Study guide: a nanobody against the ferric uptake regulation protein

Target, ferric uptake regulation protein (Fur), bacterial: MEKRHTIEFYKKLGLKITPQRLAILEYLENNRDHPSAEDIYNALKDRFPSMSFATVYNTLEVLMEKGLVKELGIDSSKKRFDPVVHTHHHFICKKCGRILDVERNFEITIPPELKDCDIVDFQVVFSGFCPNCKNK
Starting binder, a nanobody of 117 residues: QVQLVESGGGLVQAGGSLRLSCAASGITEVLPSMAWYRQDPGKQRALVARIGLLGATKYDDSVKGRFTISRDNAKNTVHLQMNSLKPEDTAVYYCNAVAAGSQREYWGQGTQVTVSS

This is the structural model for those sequences.
Amino acid sequence: MEKRHTIEFYKKLGLKITPQRLAILEYLENNRDHPSAEDIYNALKDRFPSMSFATVYNTLEVLMEKGLVKELGIDSSKKRFDPVVHTHHHFICKKCGRILDVERNFEITIPPELKDCDIVDFQVVFSGFCPNCKNK
Amino acid sequence: QVQLVESGGGLVQAGGSLRLSCAASGITEVLPSMAWYRQDPGKQRALVARIGLLGATKYDDSVKGRFTISRDNAKNTVHLQMNSLKPEDTAVYYCNAVAAGSQREYWGQGTQVTVSS
């Protein structure tokens, strides 16, 4: 559902508002499965028959540039996207590619090599085999 | 320059209600995520509730049905309506927000909530 106040804030970000772009962001905000661009396209193509895969991918790039979505660089086979932009961490299954959120924070000592940097985020990624895959 | 300021905390008897409010000032960016955390003495901050730009919410299981998070995007404020309060809800509550462009996470100074028997 489009909300008038949300549309106004998208305009403040310099985003051209289209029904497709709003639907993509709404899908992401309501989906905790860390979808790929293909997953998003397949979920929305019946609602928007003229929408191309390229439109989905270009929209995701704009959303990332504006800080509304993060790309998870933890699945080597395809890009996955996360609407949760605060600091949090992940597990990825090396066999099936399932990504799980890890909500617990970790205390990390900033390395001396980075003392002059303005650190805004860090990510802990666990890799292994999920319960469905660990006995295979 | 960016500040999150909490208000609405205080002392309340068990079964009562409080409404926490948090206003973001000095912010020129969209806030895609706003949240309330709590901290018990000697423990890490824990998520109580989070709300996204389009209104998607997440609640800790212990507060579902009793607490409601809401936001006013025009005013950059977030609220936590706390109903049916219990002594175990006693904690310092912190406002949290993430800014879109800078991707920085901001925290308020905290507000004390005390629930007496």

Fur is a bacterial repressor that senses iron. Every structure and every outcome below is a model's prediction; none is an experimental result. Residues are numbered sequentially along each chain, not by an antibody scheme.

The target surface considered here combines helices and loops. Tyr10, Leu22 and Leu25 offer greasy contacts, while Glu26 and Glu29 add negative charge beside them. Around these lie the loop residues Arg32, Leu68, Val85, His86 and Glu103. The nanobody can meet this surface with its three binding loops, CDR1, CDR2 and CDR3, and with parts of its framework. The starting design has no confidently predicted placement on the target. It is the first reference; a mutation joins the reference only when the predicted outcome improves.

1. Q: Does Lys58Asn compromise recognition of the target?
A: No, predicted recognition improves, and Asn58 joins the reference. Position 58 is in CDR2. With Lys58 the model gives no trustworthy contacts to compare; Asn58 lightly touches the target's Arg32. Removing a positive charge near another positive charge may help.

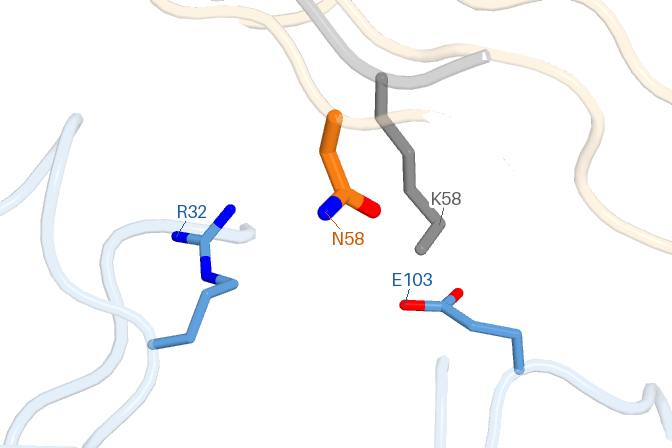
Lys58Asn in close-up, with the old side chain gray, the new one orange, and target residues Arg32 and Glu103 blue. Throughout, dashed lines are the polar contacts of just the one model drawn; only those that persist from model to model count as bonds in the text.

2. Q: What happens to affinity for the target when Ala56Gly is introduced into the binder?
A: Predicted affinity rises, and Gly56 joins the reference. This CDR2 residue keeps its backbone hydrogen bond to the target's Glu29 but gives up the small contact made by the alanine side chain. Nearby, Gly55 gains a backbone hydrogen bond to Glu29 and Asn58 sits more fully against Arg32. Farther off, Ala74 meets His5, while Glu105 loses a hydrogen bond to the backbone of Thr87. Having no side chain, glycine may let the loop lie closer.

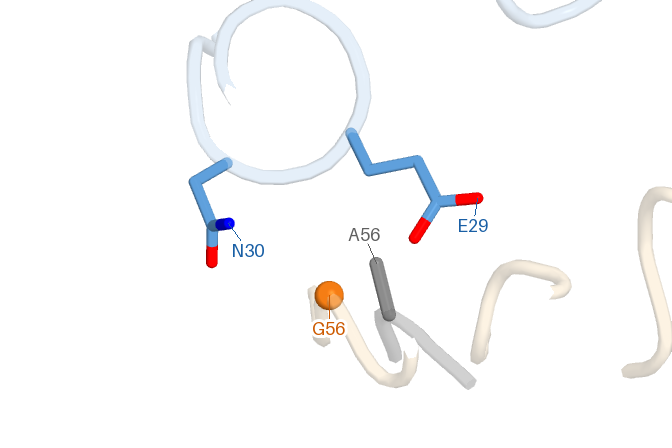
Ala56Gly in close-up, with target residues Glu29 and Asn30.

3. Q: Weaker or stronger: the binder with Gly56Thr?
A: Weaker, by a large margin in the prediction, so Gly56 stays. In the reference its backbone hydrogen-bonds to the target's Glu29. With Thr56 the model no longer places the binder confidently. The likely problem is size: threonine puts a branched side chain where there was none.

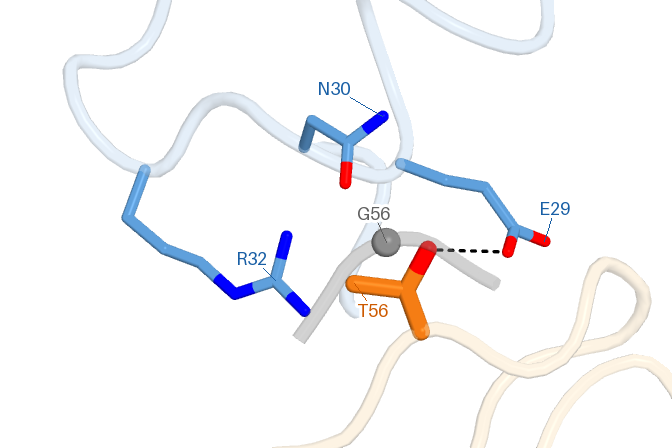
Gly56Thr in close-up, with target residues Glu29, Asn30 and Arg32.

4. Q: In what direction, if any, would Leu54Asn move binding to the target?
A: Downward, and the predicted drop is large; Leu54 stays. This CDR2 leucine nestles among the target's Thr6, Tyr10, Leu22, Leu25, Glu26 and Glu29, and its backbone hydrogen-bonds to Glu29. With Asn54, no reliable placement remains. A polar amide is probably a poor substitute for a greasy side chain beside Tyr10 and the two leucines.

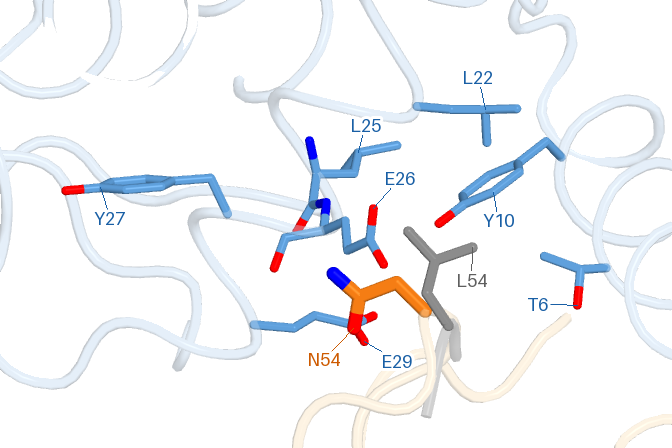
Leu54Asn laid onto the earlier design's pose, with target residues Thr6, Tyr10, Leu22, Leu25, Glu26, Tyr27 and Glu29.

5. Q: Does the Gly56Glu variant represent an improvement in binding to the target?
A: No, a regression, and a large one by prediction; the reference keeps Gly56. The position that offers its backbone to the target's Glu29 now carries a long, charged side chain, and the confident placement is lost. As with threonine, added bulk is a plausible cause.

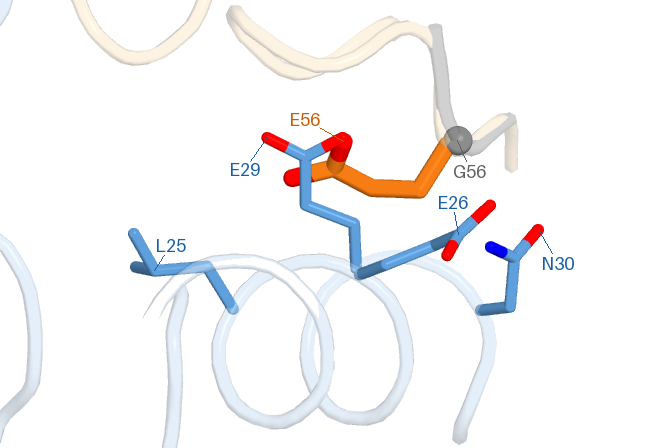
Gly56Glu laid onto the earlier design's pose, with target residues Leu25, Glu26, Glu29 and Asn30.

6. Q: Does Leu54Val + Thr57Ser compromise recognition of the target?
A: No, predicted recognition improves greatly, and both mutations join the reference. In CDR2, Val54 keeps the contacts with the target's Thr6, Tyr10, Leu25, Glu26 and Glu29, and the backbone hydrogen bond to Glu29, losing only Leu22. Thr57 just grazed Glu29 and Asn30; Ser57 makes a backbone hydrogen bond to Asn30. In CDR3, Glu105 now hydrogen-bonds to His86. Valine is still greasy, which suits this patch, but the round cannot divide the gain between the two mutations.

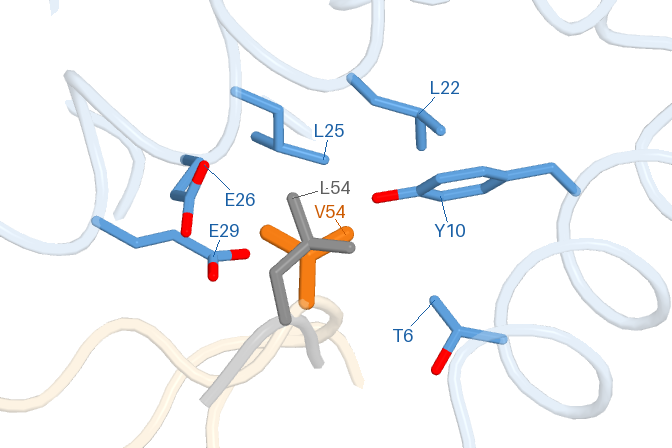
Leu54Val in close-up, with target residues Thr6, Tyr10, Leu22, Leu25, Glu26 and Glu29.

7. Q: What happens to affinity for the target when Val30Arg + Val98Leu is introduced into the binder?
A: Predicted affinity falls sharply, and both valines stay. Val30, in CDR1, rests against the target's Leu13; Val98, in CDR3, rests against His86. With both replaced, neither contact can be modelled with confidence. A charged arginine is an unlikely partner for Leu13, though the pair leaves each mutation's share unknown.

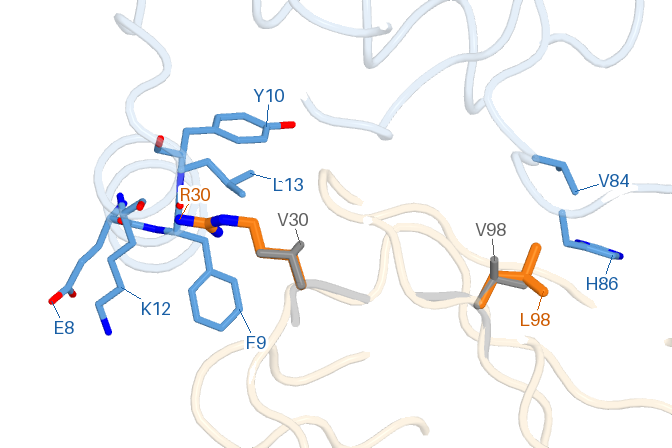
Val30Arg and Val98Leu laid onto the earlier design's pose, with target residues Glu8, Phe9, Tyr10, Lys12, Leu13, Val84 and His86.

8. Q: Weaker or stronger: the binder with Ser57Ile?
A: Weaker, according to the prediction, so Ser57 stays. The CDR2 serine's backbone hydrogen bond to the target's Asn30 disappears, and Ile57 only brushes Glu29 and Asn30. Isoleucine's greater bulk may hold the backbone away from Asn30.

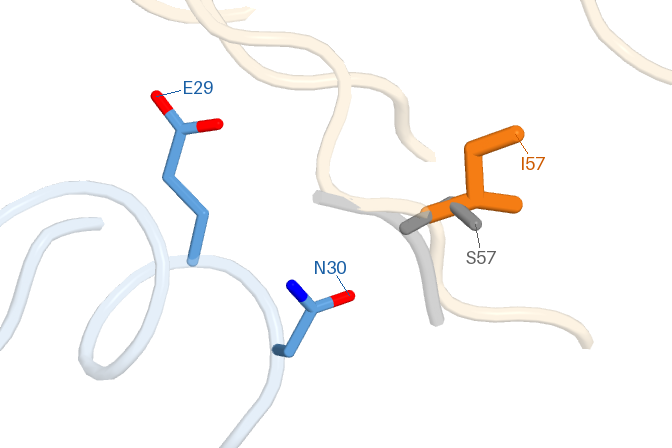
Ser57Ile in close-up, with target residues Glu29 and Asn30.

9. Q: In what direction, if any, would Gly55Leu + Ser57Asp move binding to the target?
A: Downward, with a large predicted loss; Gly55 and Ser57 stay. In the reference, these CDR2 residues make backbone hydrogen bonds to the target's Glu29 and Asn30 respectively. With Leu55 and Asp57 the model finds no dependable placement. Bulk at 55 and negative charge near Glu29 could each hurt, but the round does not separate them.

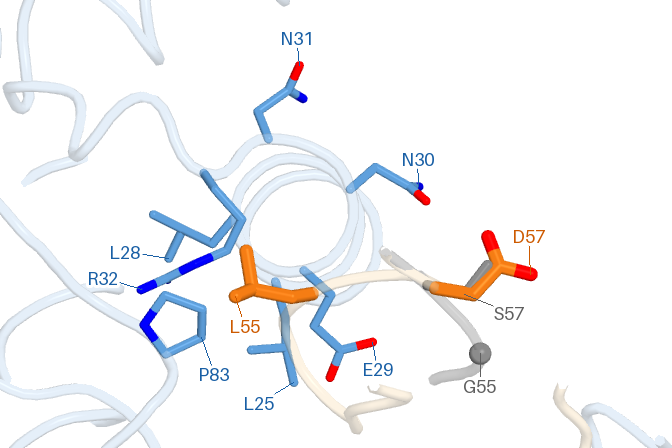
Gly55Leu and Ser57Asp laid onto the earlier design's pose, with target residues Leu25, Leu28, Glu29, Asn30, Asn31, Arg32 and Pro83.

10. Q: Does the Glu105Thr variant represent an improvement in binding to the target?
A: No, a predicted regression, and Glu105 stays. This CDR3 glutamate both hydrogen-bonds to the target's His86 and lies against it. Thr105 manages only a faint touch, and Gln103 of the binder loses its contact with Val85. The shorter threonine side chain probably reaches His86 less well.

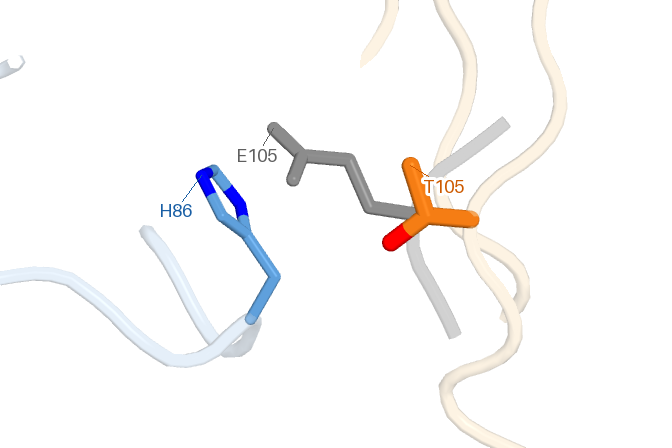
Glu105Thr in close-up, with target residue His86.

11. Q: Does Ala99Leu compromise recognition of the target?
A: No, predicted recognition improves, and Leu99 joins the reference. The CDR3 alanine grazed the target's Val85, whereas Leu99 has no lasting contact with the target at all. Elsewhere, Pro32 in CDR1 now rests against Val85. That may contribute, but the contacts do not clearly explain the gain.

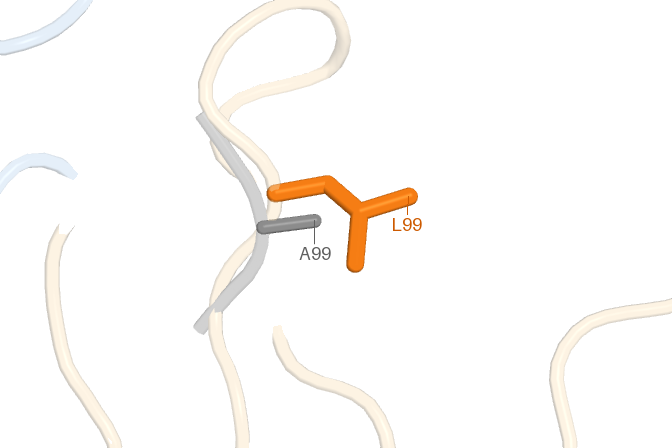
Ala99Leu in close-up, where no target residue is close enough to be drawn.

12. Q: What happens to affinity for the target when Glu105Gln is introduced into the binder?
A: Predicted affinity holds about steady, so the reference keeps Glu105. Gln105 loses the hydrogen bond to the target's His86 but still lies against that ring. Glutamine is about the same size as glutamate, so the retained contact may matter more than the charge.

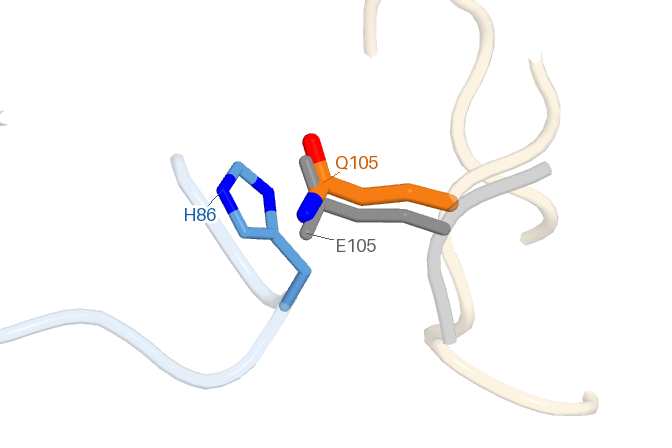
Glu105Gln in close-up, with target residue His86.

13. Q: Weaker or stronger: the binder with Leu53Ile + Glu105Arg?
A: Neither; the prediction is about level, and the reference is unchanged. Leu53, in CDR2, touches the target's Tyr10 and Leu68, with backbone hydrogen bonds to Tyr10 and Glu29. Ile53 keeps only the bond to Glu29 and leans on Phe9, Leu25 and Leu68. Arg105 loses the hydrogen bond to His86 but stays against it. Both new side chains keep substantial contact, although one mutation could be masking the other.

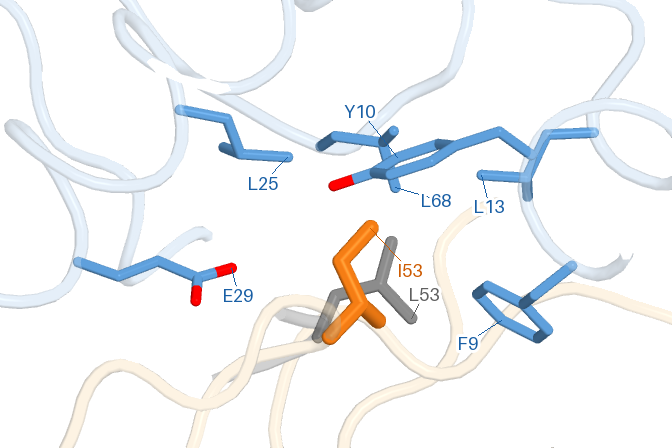
Leu53Ile in close-up, with target residues Phe9, Tyr10, Leu13, Leu25, Glu29 and Leu68.

14. Q: In what direction, if any, would Gly56Arg move binding to the target?
A: Downward, again by a large predicted margin; Gly56 stays. Its backbone hydrogen bond to the target's Glu29 can no longer be modelled with confidence. Arginine's charge is opposite to that of Glu29, yet this brings no predicted rescue, which points to size as the likelier obstacle.

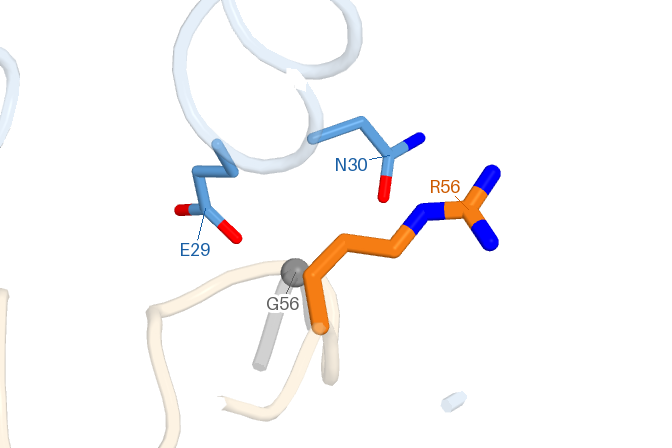
Gly56Arg in close-up, with target residues Glu29 and Asn30.

15. Q: Does the Gly52Ile variant represent an improvement in binding to the target?
A: No, a large predicted regression, and Gly52 stays. This CDR2 glycine only skims the target's Glu29, so little direct contact is at stake. With Ile52 the confident placement is gone, perhaps because the bulky side chain does not fit so close to the target.

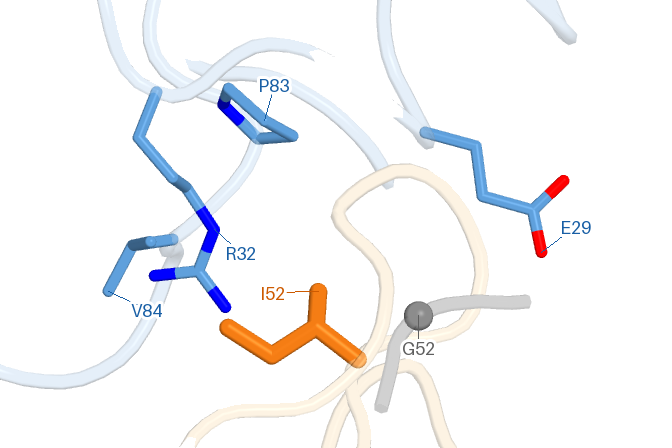
Gly52Ile in close-up, with target residues Glu29, Arg32, Pro83 and Val84.

16. Q: Does Leu53Ile compromise recognition of the target?
A: No, predicted recognition is essentially unaffected, and the reference keeps Leu53. Tested alone, Ile53 still touches the target's Tyr10 and Leu68 and keeps its backbone hydrogen bond to Glu29, losing the one to Tyr10. Val30 gains a contact with Phe9. The two side chains are similarly greasy and equal in size, which fits the level result.

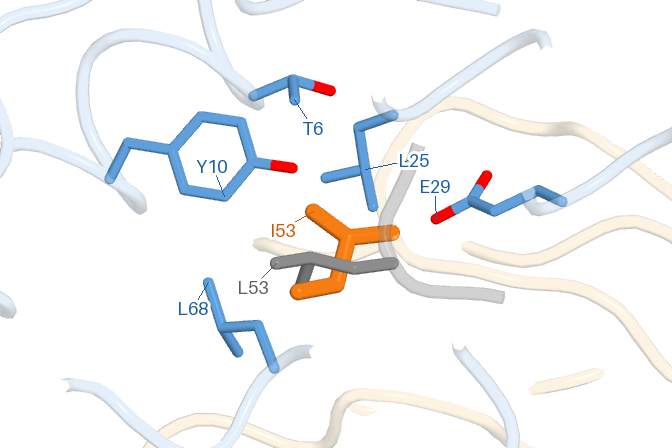
Leu53Ile in close-up, with target residues Thr6, Tyr10, Leu25, Glu29 and Leu68.

The best design overall is the reference after round 11, carrying Leu54Val, Ala56Gly, Thr57Ser, Lys58Asn and Ala99Leu. It is predicted to be far better than the start, with a confidently modelled interface.

Best design: QVQLVESGGGLVQAGGSLRLSCAASGITEVLPSMAWYRQDPGKQRALVARIGLVGGSNYDDSVKGRFTISRDNAKNTVHLQMNSLKPEDTAVYYCNAVLAGSQREYWGQGTQVTVSS

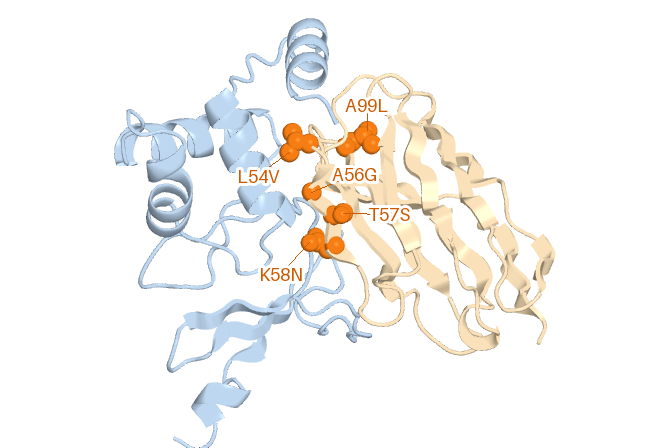
The whole final complex, with the target pale blue, the binder pale orange, and the side chains that differ from the start as orange spheres.

What does this target want from a binder? The predictions favor a CDR2 that lies close to the helix residues Tyr10, Leu25, Glu26 and Glu29. Position 56 should be glycine: alanine is predicted to be weaker, and threonine, glutamate and arginine far weaker. Gly52 should also stay small. Gly55 probably should too, though it was changed only alongside Ser57.

Position 54 calls for a greasy side chain. Asparagine fails there, while valine's edge over leucine was seen only together with Thr57Ser. Position 53 accepts leucine or isoleucine. Serine suits 57 better than isoleucine, and asparagine suits 58, near Arg32, better than lysine.

In CDR3, position 105 needs a side chain long enough to lie against His86. Glutamate and glutamine do equally well, threonine is too short, and arginine was tried only in a pair. Leucine is favored at 99 for reasons the contacts leave open. Keeping Val30 and Val98 is prudent, since changing both was costly.

Some modelled contacts were never tested by mutation, notably the salt bridge from the binder's Arg50 to the target's Glu103 and the hydrogen bond from Gln44 to the backbone of Asn105. They are reasonable to preserve. Above all, the predictions advise against bulk at the CDR2 glycines and polar groups in the greasy patch at 54.